Varying a nanobody against the mRNA interferase MazF

The surface this nanobody covered on MazF from Bacillota was a patch of beta strands and neighboring loops, with aromatic side chains, some charged groups and stretches of exposed backbone. Every complex described here was predicted, and effects on binding were read from those models, not measured.

The target sequence was: MCKREKLINEIDRLSQEKYDGYESDKPLKMLEWYIKKFNLLNDAIKKKNQQIYRGEIYWCDLGENVGCEEVKLRPCVIIQNQKGNENAPTTIVAPITNTEINLPVAVPINRVEDSTITGTIDLGQIRVVSKGRLKGHIGNLKTGERKAVDRAILNSLGLYKYYKDNKDKSEKIRNLSNKVSNLTKLLNEITETLGVTDNSEILNVIKDLKD

The starting nanobody was: EVQLVESGGGVVQPGGSLRLSCAASGFIFSEEQMYWYRQAAGIERELIASIILEANAEYVKSVKGRFTISRDNSENTMYLQMNSLRAEDTGLYYCAKKVDPNLLTPEERRRGIYYWGQGTLVTVSS

Structure prediction before any mutation:
């Protein structure tokens, strides 16, 4: 029996088994997805240079997957940085789901403009996909939603503390810079009022005036 | 050349039904997300339903449960089954498809540039 026949026989056997935790038609759906993947090979080549932008929402064919991984054709947000989107035949996406997720990795969104799409972006389901899986362009995230997505990505990858620490330090630096600027301005006013050009002379002039 | 031709509009009493059709040509129909919009007099066009796969049909709240969008890829035709029609459903119904985003600037993509049909009129009156 050749390798092709052995594979076909094994696929047929596995597709007839029952798998706990899945709907009864899961094996059939997996086979249908496998067939669709052959067609996607051509789409991957055709679309490898497709222009896509971070924050855009596309229908994305996630197919059939394992366990609790997101499946089916569903809306996904492009989250890969723009240099990556320009230079790679793949991108990184997060799915939008109708299921309520009350976690820091989830971002609820309002209806996407000029579409019926609403729901929750699940940054716990970040994944790389070929551009060939991207189907119809749906729309774009709003600015506030993009910021929330950025935060949720950092939480999902365990990086939010570094962002927060950096933001706090930047605020402290800005406040100190303002204080230095104000003190410098005051010293300049004092030196001009006293008619001196060097801060070291201020005390001497003041001492002379007291006498 | 992308062409979208709507048909099936007409006059119907409240509570009645109509089925609209959109015949499509000039692109690979089976790969495209398709839209129904409607426009009442003096109002901007509003999205009412969209479809890419039958399982992925989406509706605005005002028509959900009453309207069903579907497609027949072998006939390059999209349909809108409208049941339990109300006076406020009166308007010109348009079939639409987005312009290929690869032909658009990022700003044009945000505005949502579409090819439109000529529309089919639906009048719901007693």
């Amino acid at each position: 029996m050749c390798k092709r026949e052995k594979l076909i026989n094994e696929i047929d056997r596995l597709s007839q088994e029952k798998y706990d935790g899945y709907e009864s038609d899961k094996p059939l759906k997996m086979l249908e997805w496998y067939i669709k993947k052959f067609n996607l090979l051509n789409d991957a080549i055709k679309k490898k240079n497709q222009q896509i932008y971070r924050g855009e929402i596309y229908w994305c064919d996630l197919g059939e997957n394992v366990g609790c991984e997101e499946v089916k054709l569903r809306p996904c947000v492009i989250i890969q940085n723009q240099k990556g989107n320009e230079n790679a035949p793949t991108t990184i996406v997060a799915p939008i789901t109708n299921t309520e997720i009350n976690l820091p990795v989830a971002v609820p969104i309002n209806r996407v403009e000029d579409s019926t799409i609403t729901g929750t972006i699940d940054l716990g389901q970040i994944r790389v996909v070929s551009k060939g899986r991207l189907k119809g362009h749906i729309g774009n995230l709003k600015t506030g939603e993009r910021k929330a997505v950025d935060r949720a990505i950092l939480n999902s990858l365990g990086l939010y503390k570094y962002y927060k620490d950096n933001k706090d330090k930047s605020e402290k630096i800005r406040n100190l810079s303002n204080k230095v600027s104000n003190l410098t301005k005051l010293l300049n006013e004092i030196t001009e009022t006293l008619g001196v050009t060097d801060n070291s002379e201020i005390l001497n002039v003041i001492k002379d005036l007291k006498d | 050349e992308v062409q979208l031709v709507e048909s099936g509009g007409g006059v119907v009493q409240p509570g009645g039904s109509l089925r609209l059709s959109c015949a499509a040509s000039g692109f690979i129909f089976s790969e495209e997300q398709m839209y129904w919009y409607r426009q009442a007099a003096g109002i901007e066009r509003e999205l009412i339903a969209s479809i890419i796969l039958e399982a992925n049909a989406e509706y605005v709240k005002s028509v959900k449960g009453r309207f069903t969008i579907s497609r027949d890829n072998s006939e390059n035709t999209m349909y809108l089954q409208m049941n339990s029609l109300r006076a406020e459903d009166t308007g010109l119904y348009y079939c639409a498809k987005k312009v290929d985003p690869n032909l658009l600037t990022p700003e044009e993509r945000r505005r949502g540039i579409y090819y439109w049909g000529q529309g089919t009129l639906v009048t719901v009156s007693s």

Each mutant was made from the incumbent, meaning the best design up to that point, and all edits were in the binder.

The first mutant carried K98H in CDR3, where lysine had hydrogen-bonded to the backbone of target H137 and I138. Placed in the incumbent, the edit shifted predicted binding sharply for the worse. No reliable pose emerged, but histidine is shorter and mostly neutral, so it probably could not serve the same backbone carbonyls.

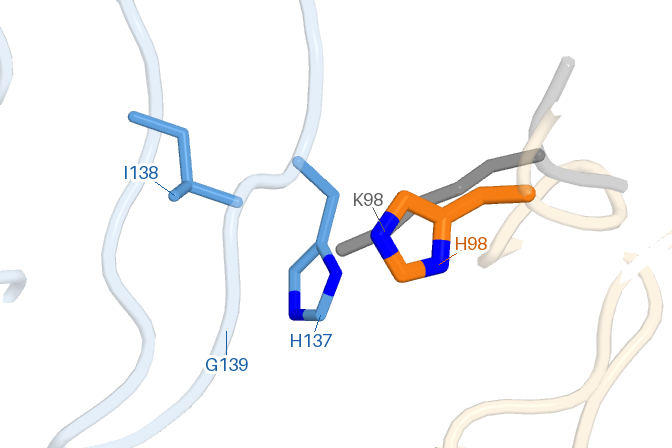
K98H beside target H137, I138 and G139, with the old side chain in gray, the new one in orange and target residues in blue. Each close-up shows one of several predicted models, with close polar atoms joined by dashes; the discussion ignores those that don't recur across predictions.

K98A cut the same hydrogen-bonding lysine back to a methyl group. This binder was predicted to underperform the incumbent by a wide margin. Its placement was uncertain, plausibly because alanine has no side-chain donor to offer the target strand.

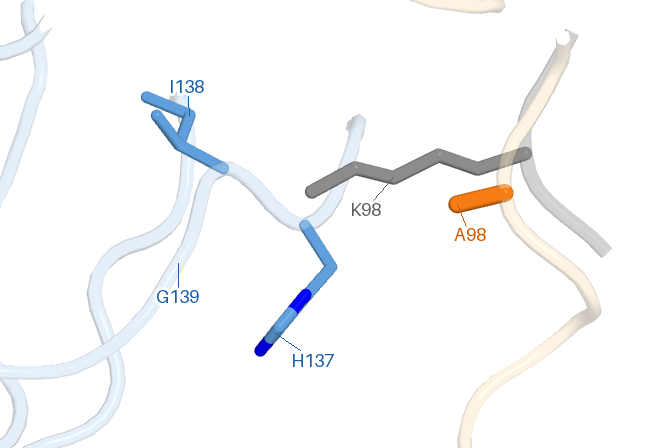
K98A with target H137, I138 and G139.

P101F changed a CDR3 proline that had rested against target H137. The edit was expected to weaken binding greatly. There was no dependable pose to inspect, though a large, rigid ring may have been too much for that space.

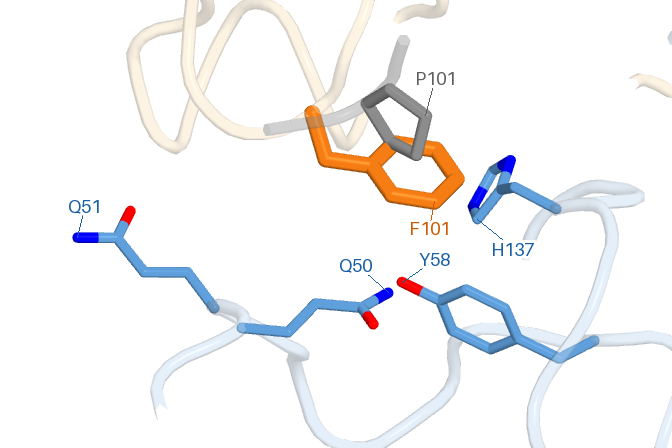
P101F with target Q50, Q51, Y58 and H137.

K98Y put an aromatic ring in place of the lysine that bonded to the backbone of target H137 and I138. The computed consequence was much poorer binding, with no settled arrangement of the complex. Tyrosine can donate a hydrogen bond, but its stiff, neutral side chain was presumably a poor substitute for a flexible cation.

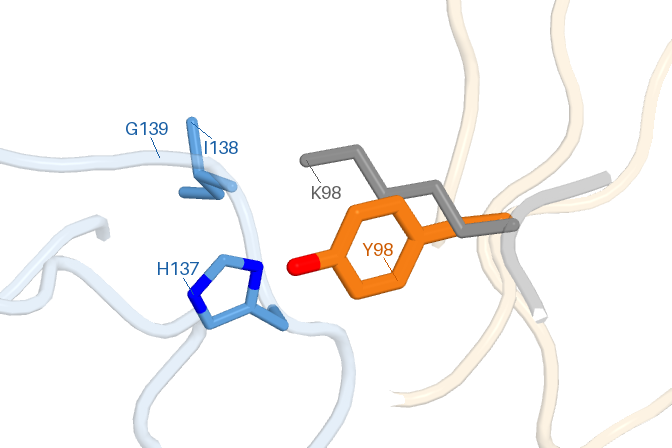
K98Y laid onto the earlier design's pose, with target H137, I138 and G139.

K98Q offered those same target backbone groups an amide in place of the lysine's amine. The model estimated that it diminished binding, though less severely than the earlier replacements. The pose was again unreliable. A flexible donor may have been a partial substitute, still lacking lysine's reach and charge.

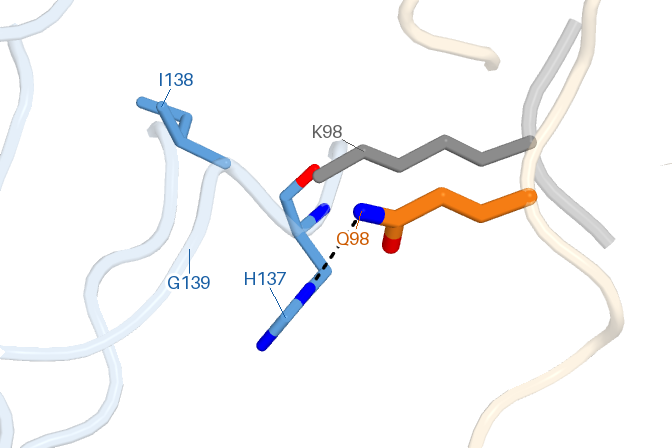
K98Q with target H137, I138 and G139.

P101L exchanged the proline lying against target H137 for an aliphatic side chain. Predicted binding went up, and this mutant became the incumbent. Leucine touched both Y58 and H137 of the target, suggesting that it filled space proline had left open while fitting more easily than phenylalanine. Elsewhere, binder E58 gained contact with target W59, binder Q33 and N56 lost their packing against it, and binder I52 came off target L73.

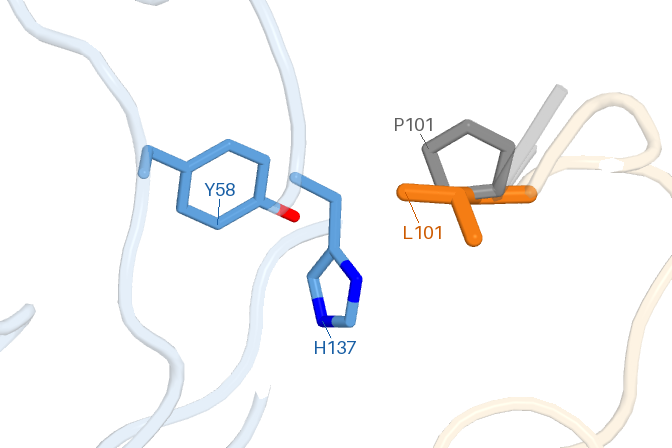
P101L with target Y58 and H137.

L101I swapped that leucine, seated against target Y58 and H137, for its isomer. In the incumbent, it moved modelled binding unfavorably. Isoleucine touched the same residues, so the contacts did not explain the loss; branching nearer the backbone may have suited the loop less well.

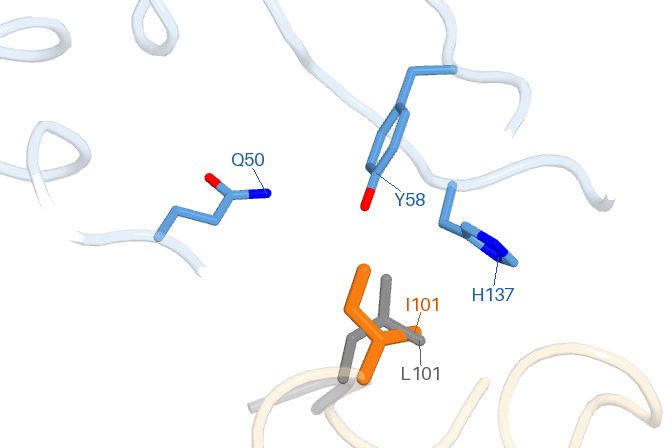
L101I with target Q50, Y58 and H137.

N102L replaced a CDR3 asparagine that only grazed target Q50 and Q51 in the incumbent. This binder was predicted to fall far behind, and it could not be placed with confidence. Such light contact hardly explained the drop, although the amide might have helped shape the loop or suited its polar surroundings.

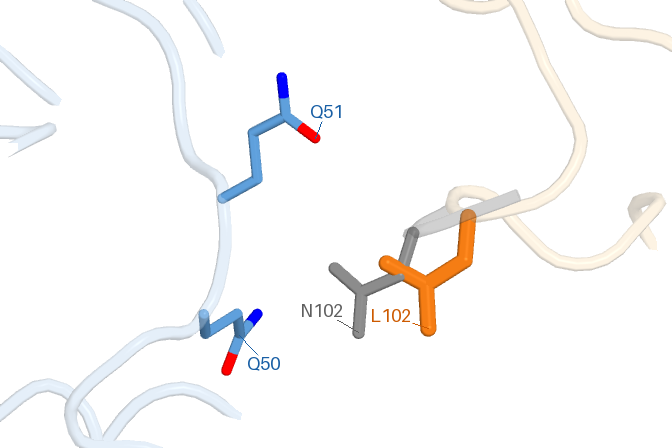
N102L with target Q50 and Q51.

R109Y altered a CDR3 arginine that formed a salt bridge with target E56, lay against target Y53, and hydrogen-bonded to target Y58 and the Q51 backbone. The edit was expected to weaken binding severely. No trustworthy pose resulted, probably because tyrosine could supply neither the charge nor the spread of donors on a guanidinium group.

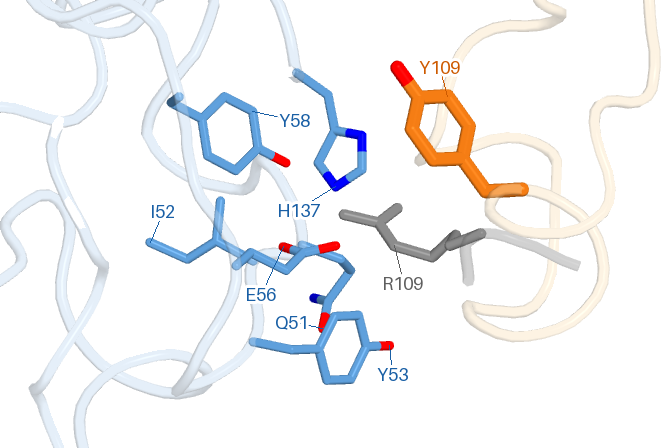
R109Y with target Q51, I52, Y53, E56, Y58 and H137.

R109A shortened the same arginine, the partner of target Q51, Y53, E56 and Y58. The consequence in the model was far worse binding, and the geometry stayed unresolved. Since a small residue failed along with a bulky one, loss of arginine's interactions seemed a likelier cause than crowding.

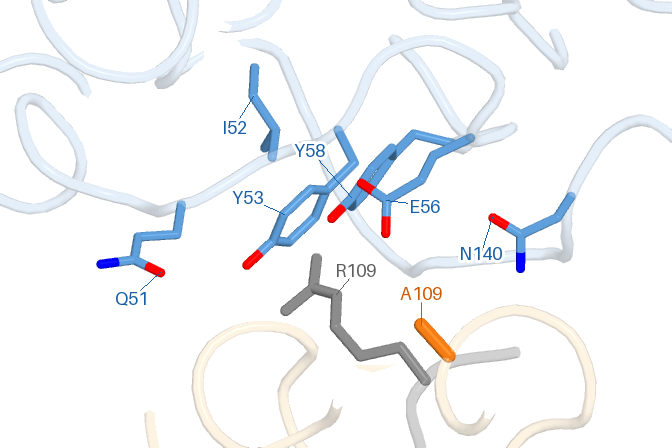
R109A with target Q51, I52, Y53, E56, Y58 and N140.

The next mutant combined E58F and L101N. Binder E58, in CDR2, had leaned on target W59 and T116, and binder L101 on target Y58 and H137. The model estimated that the pair greatly diminished binding, and it gave no convincing pose. Asparagine may have given up leucine's nonpolar contact, or phenylalanine may have crowded the tryptophan, but the effects could not be separated.

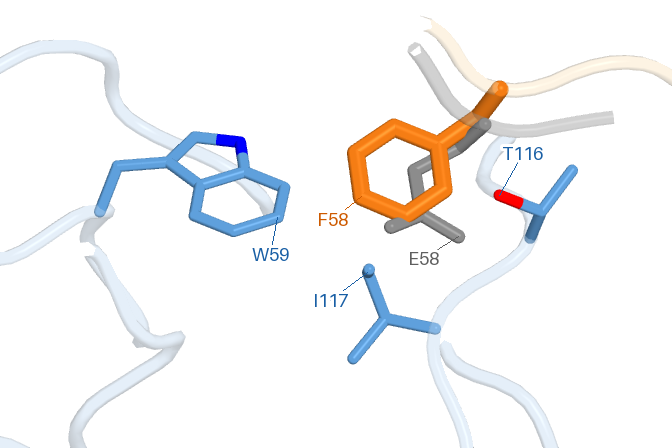
E58F with target W59, T116 and I117.

L103G and P106R came together in CDR3, where the leucine had no consistent target contact and the proline sat against target Y53. The direction of predicted binding was upward, and both edits joined P101L in the incumbent. The backbone of binder G103 hydrogen-bonded to target Q51. Binder R106 kept the Y53 contact and bonded to the backbone of target R54, despite lying near the like charge of target R146. Meanwhile, binder L47 left target S115, and binder K98 lost its bond to the target I138 backbone. The new hydrogen bonds plausibly outweighed these costs, but neither edit could be credited alone.

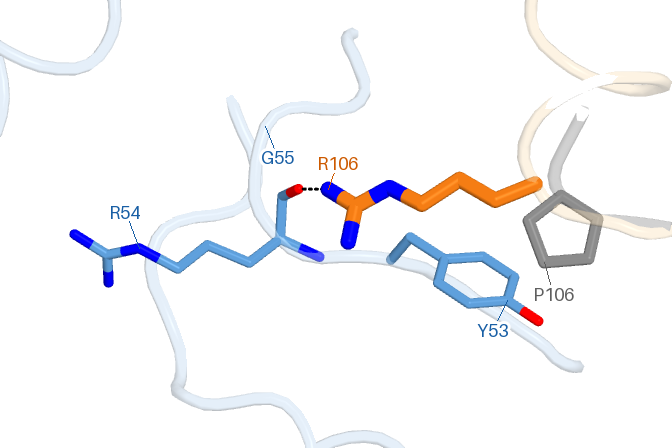
P106R with target Y53, R54 and G55.

R110L changed a CDR3 arginine that rested on target N140. Placed in the incumbent, it left computed binding about where it was, and it was not carried forward. Leucine kept the N140 contact, and binder R106 gained a salt bridge with target E56. The packing at this position apparently did not need a charge.

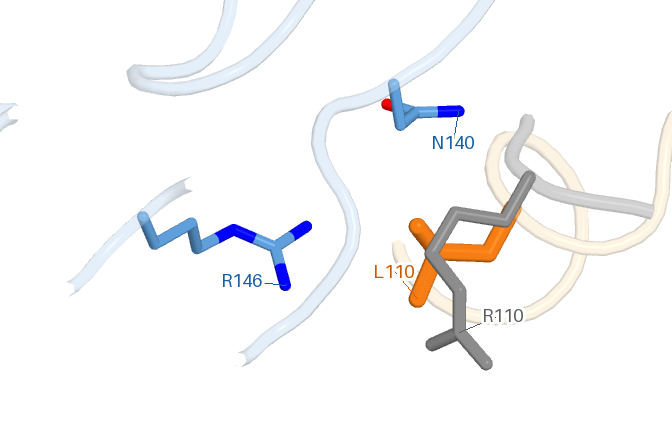
R110L with target N140 and R146.

Another mutant paired Y59F with K98G. Binder Y59, in CDR2, had only brushed target T116, while K98 hydrogen-bonded to both the backbone and side chain of target H137. This binder was predicted to trail the incumbent badly, and its pose was uncertain. The earlier lysine replacements made K98G the likelier cause, though Y59F was not tested alone.

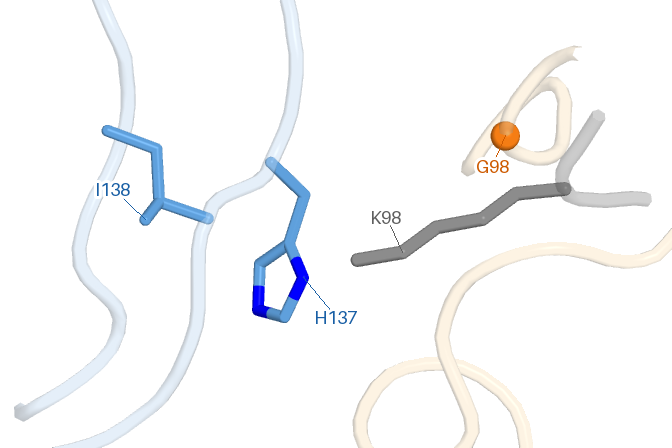
K98G with target H137 and I138.

N102Y replaced the CDR3 asparagine, which in this incumbent hydrogen-bonded to the backbone of target Q51. It was expected to weaken binding a great deal, and no credible pose was found. Taken with N102L, this suggested that the position favored a compact polar side chain.

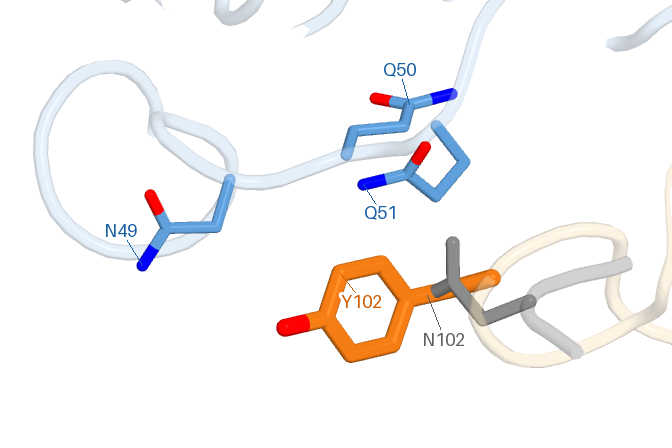
N102Y with target N49, Q50 and Q51.

Q33L changed a CDR1 glutamine that made only glancing contact with target W59, G136 and H137. The model estimated that it boosted binding, and the edit was kept. Leucine nestled against target W59, G136 and I138, and binder K98 regained its bond to the I138 backbone. A nonpolar side chain probably matched the tryptophan and isoleucine surface better than an amide had.

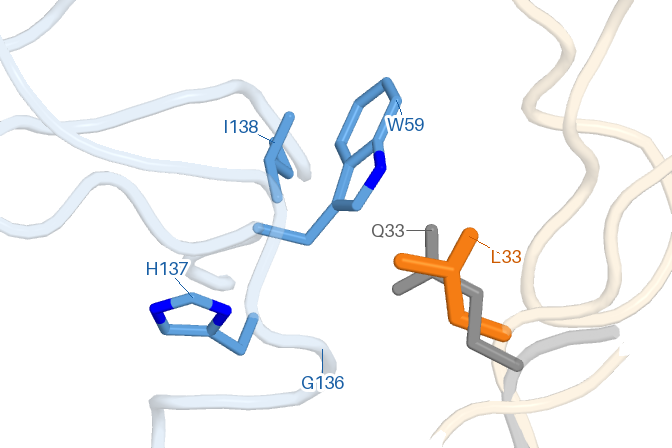
Q33L with target W59, G136, H137 and I138.

The best design overall carried Q33L, P101L, L103G and P106R. Its predicted binding was far better than that of the start, with moderate confidence in the modelled interface.

Its sequence was: EVQLVESGGGVVQPGGSLRLSCAASGFIFSEELMYWYRQAAGIERELIASIILEANAEYVKSVKGRFTISRDNSENTMYLQMNSLRAEDTGLYYCAKKVDLNGLTREERRRGIYYWGQGTLVTVSS

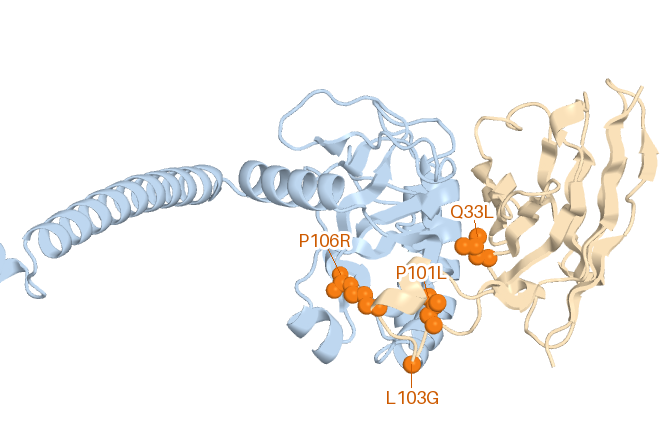
The whole final complex, with the target in pale blue, the binder in pale orange and side chains that differ from the start as orange spheres.

Against this target, the predictions favored two long, positively charged anchors on the binder: K98 for the backbone of target H137 and I138, and R109 for target E56 and the surrounding Q51, Y53 and Y58. They favored leucine at binder 33, against target W59 and I138, and at binder 101, against target H137. Along the target loop from Q51 to R54, they preferred keeping binder N102 and adding G103 and R106 as a pair, while binder 110 accepted either arginine or leucine. The changes to avoid, by these predictions, were shorter or aromatic replacements for either anchor, leucine or tyrosine at binder 102, and phenylalanine or isoleucine in place of leucine at binder 101.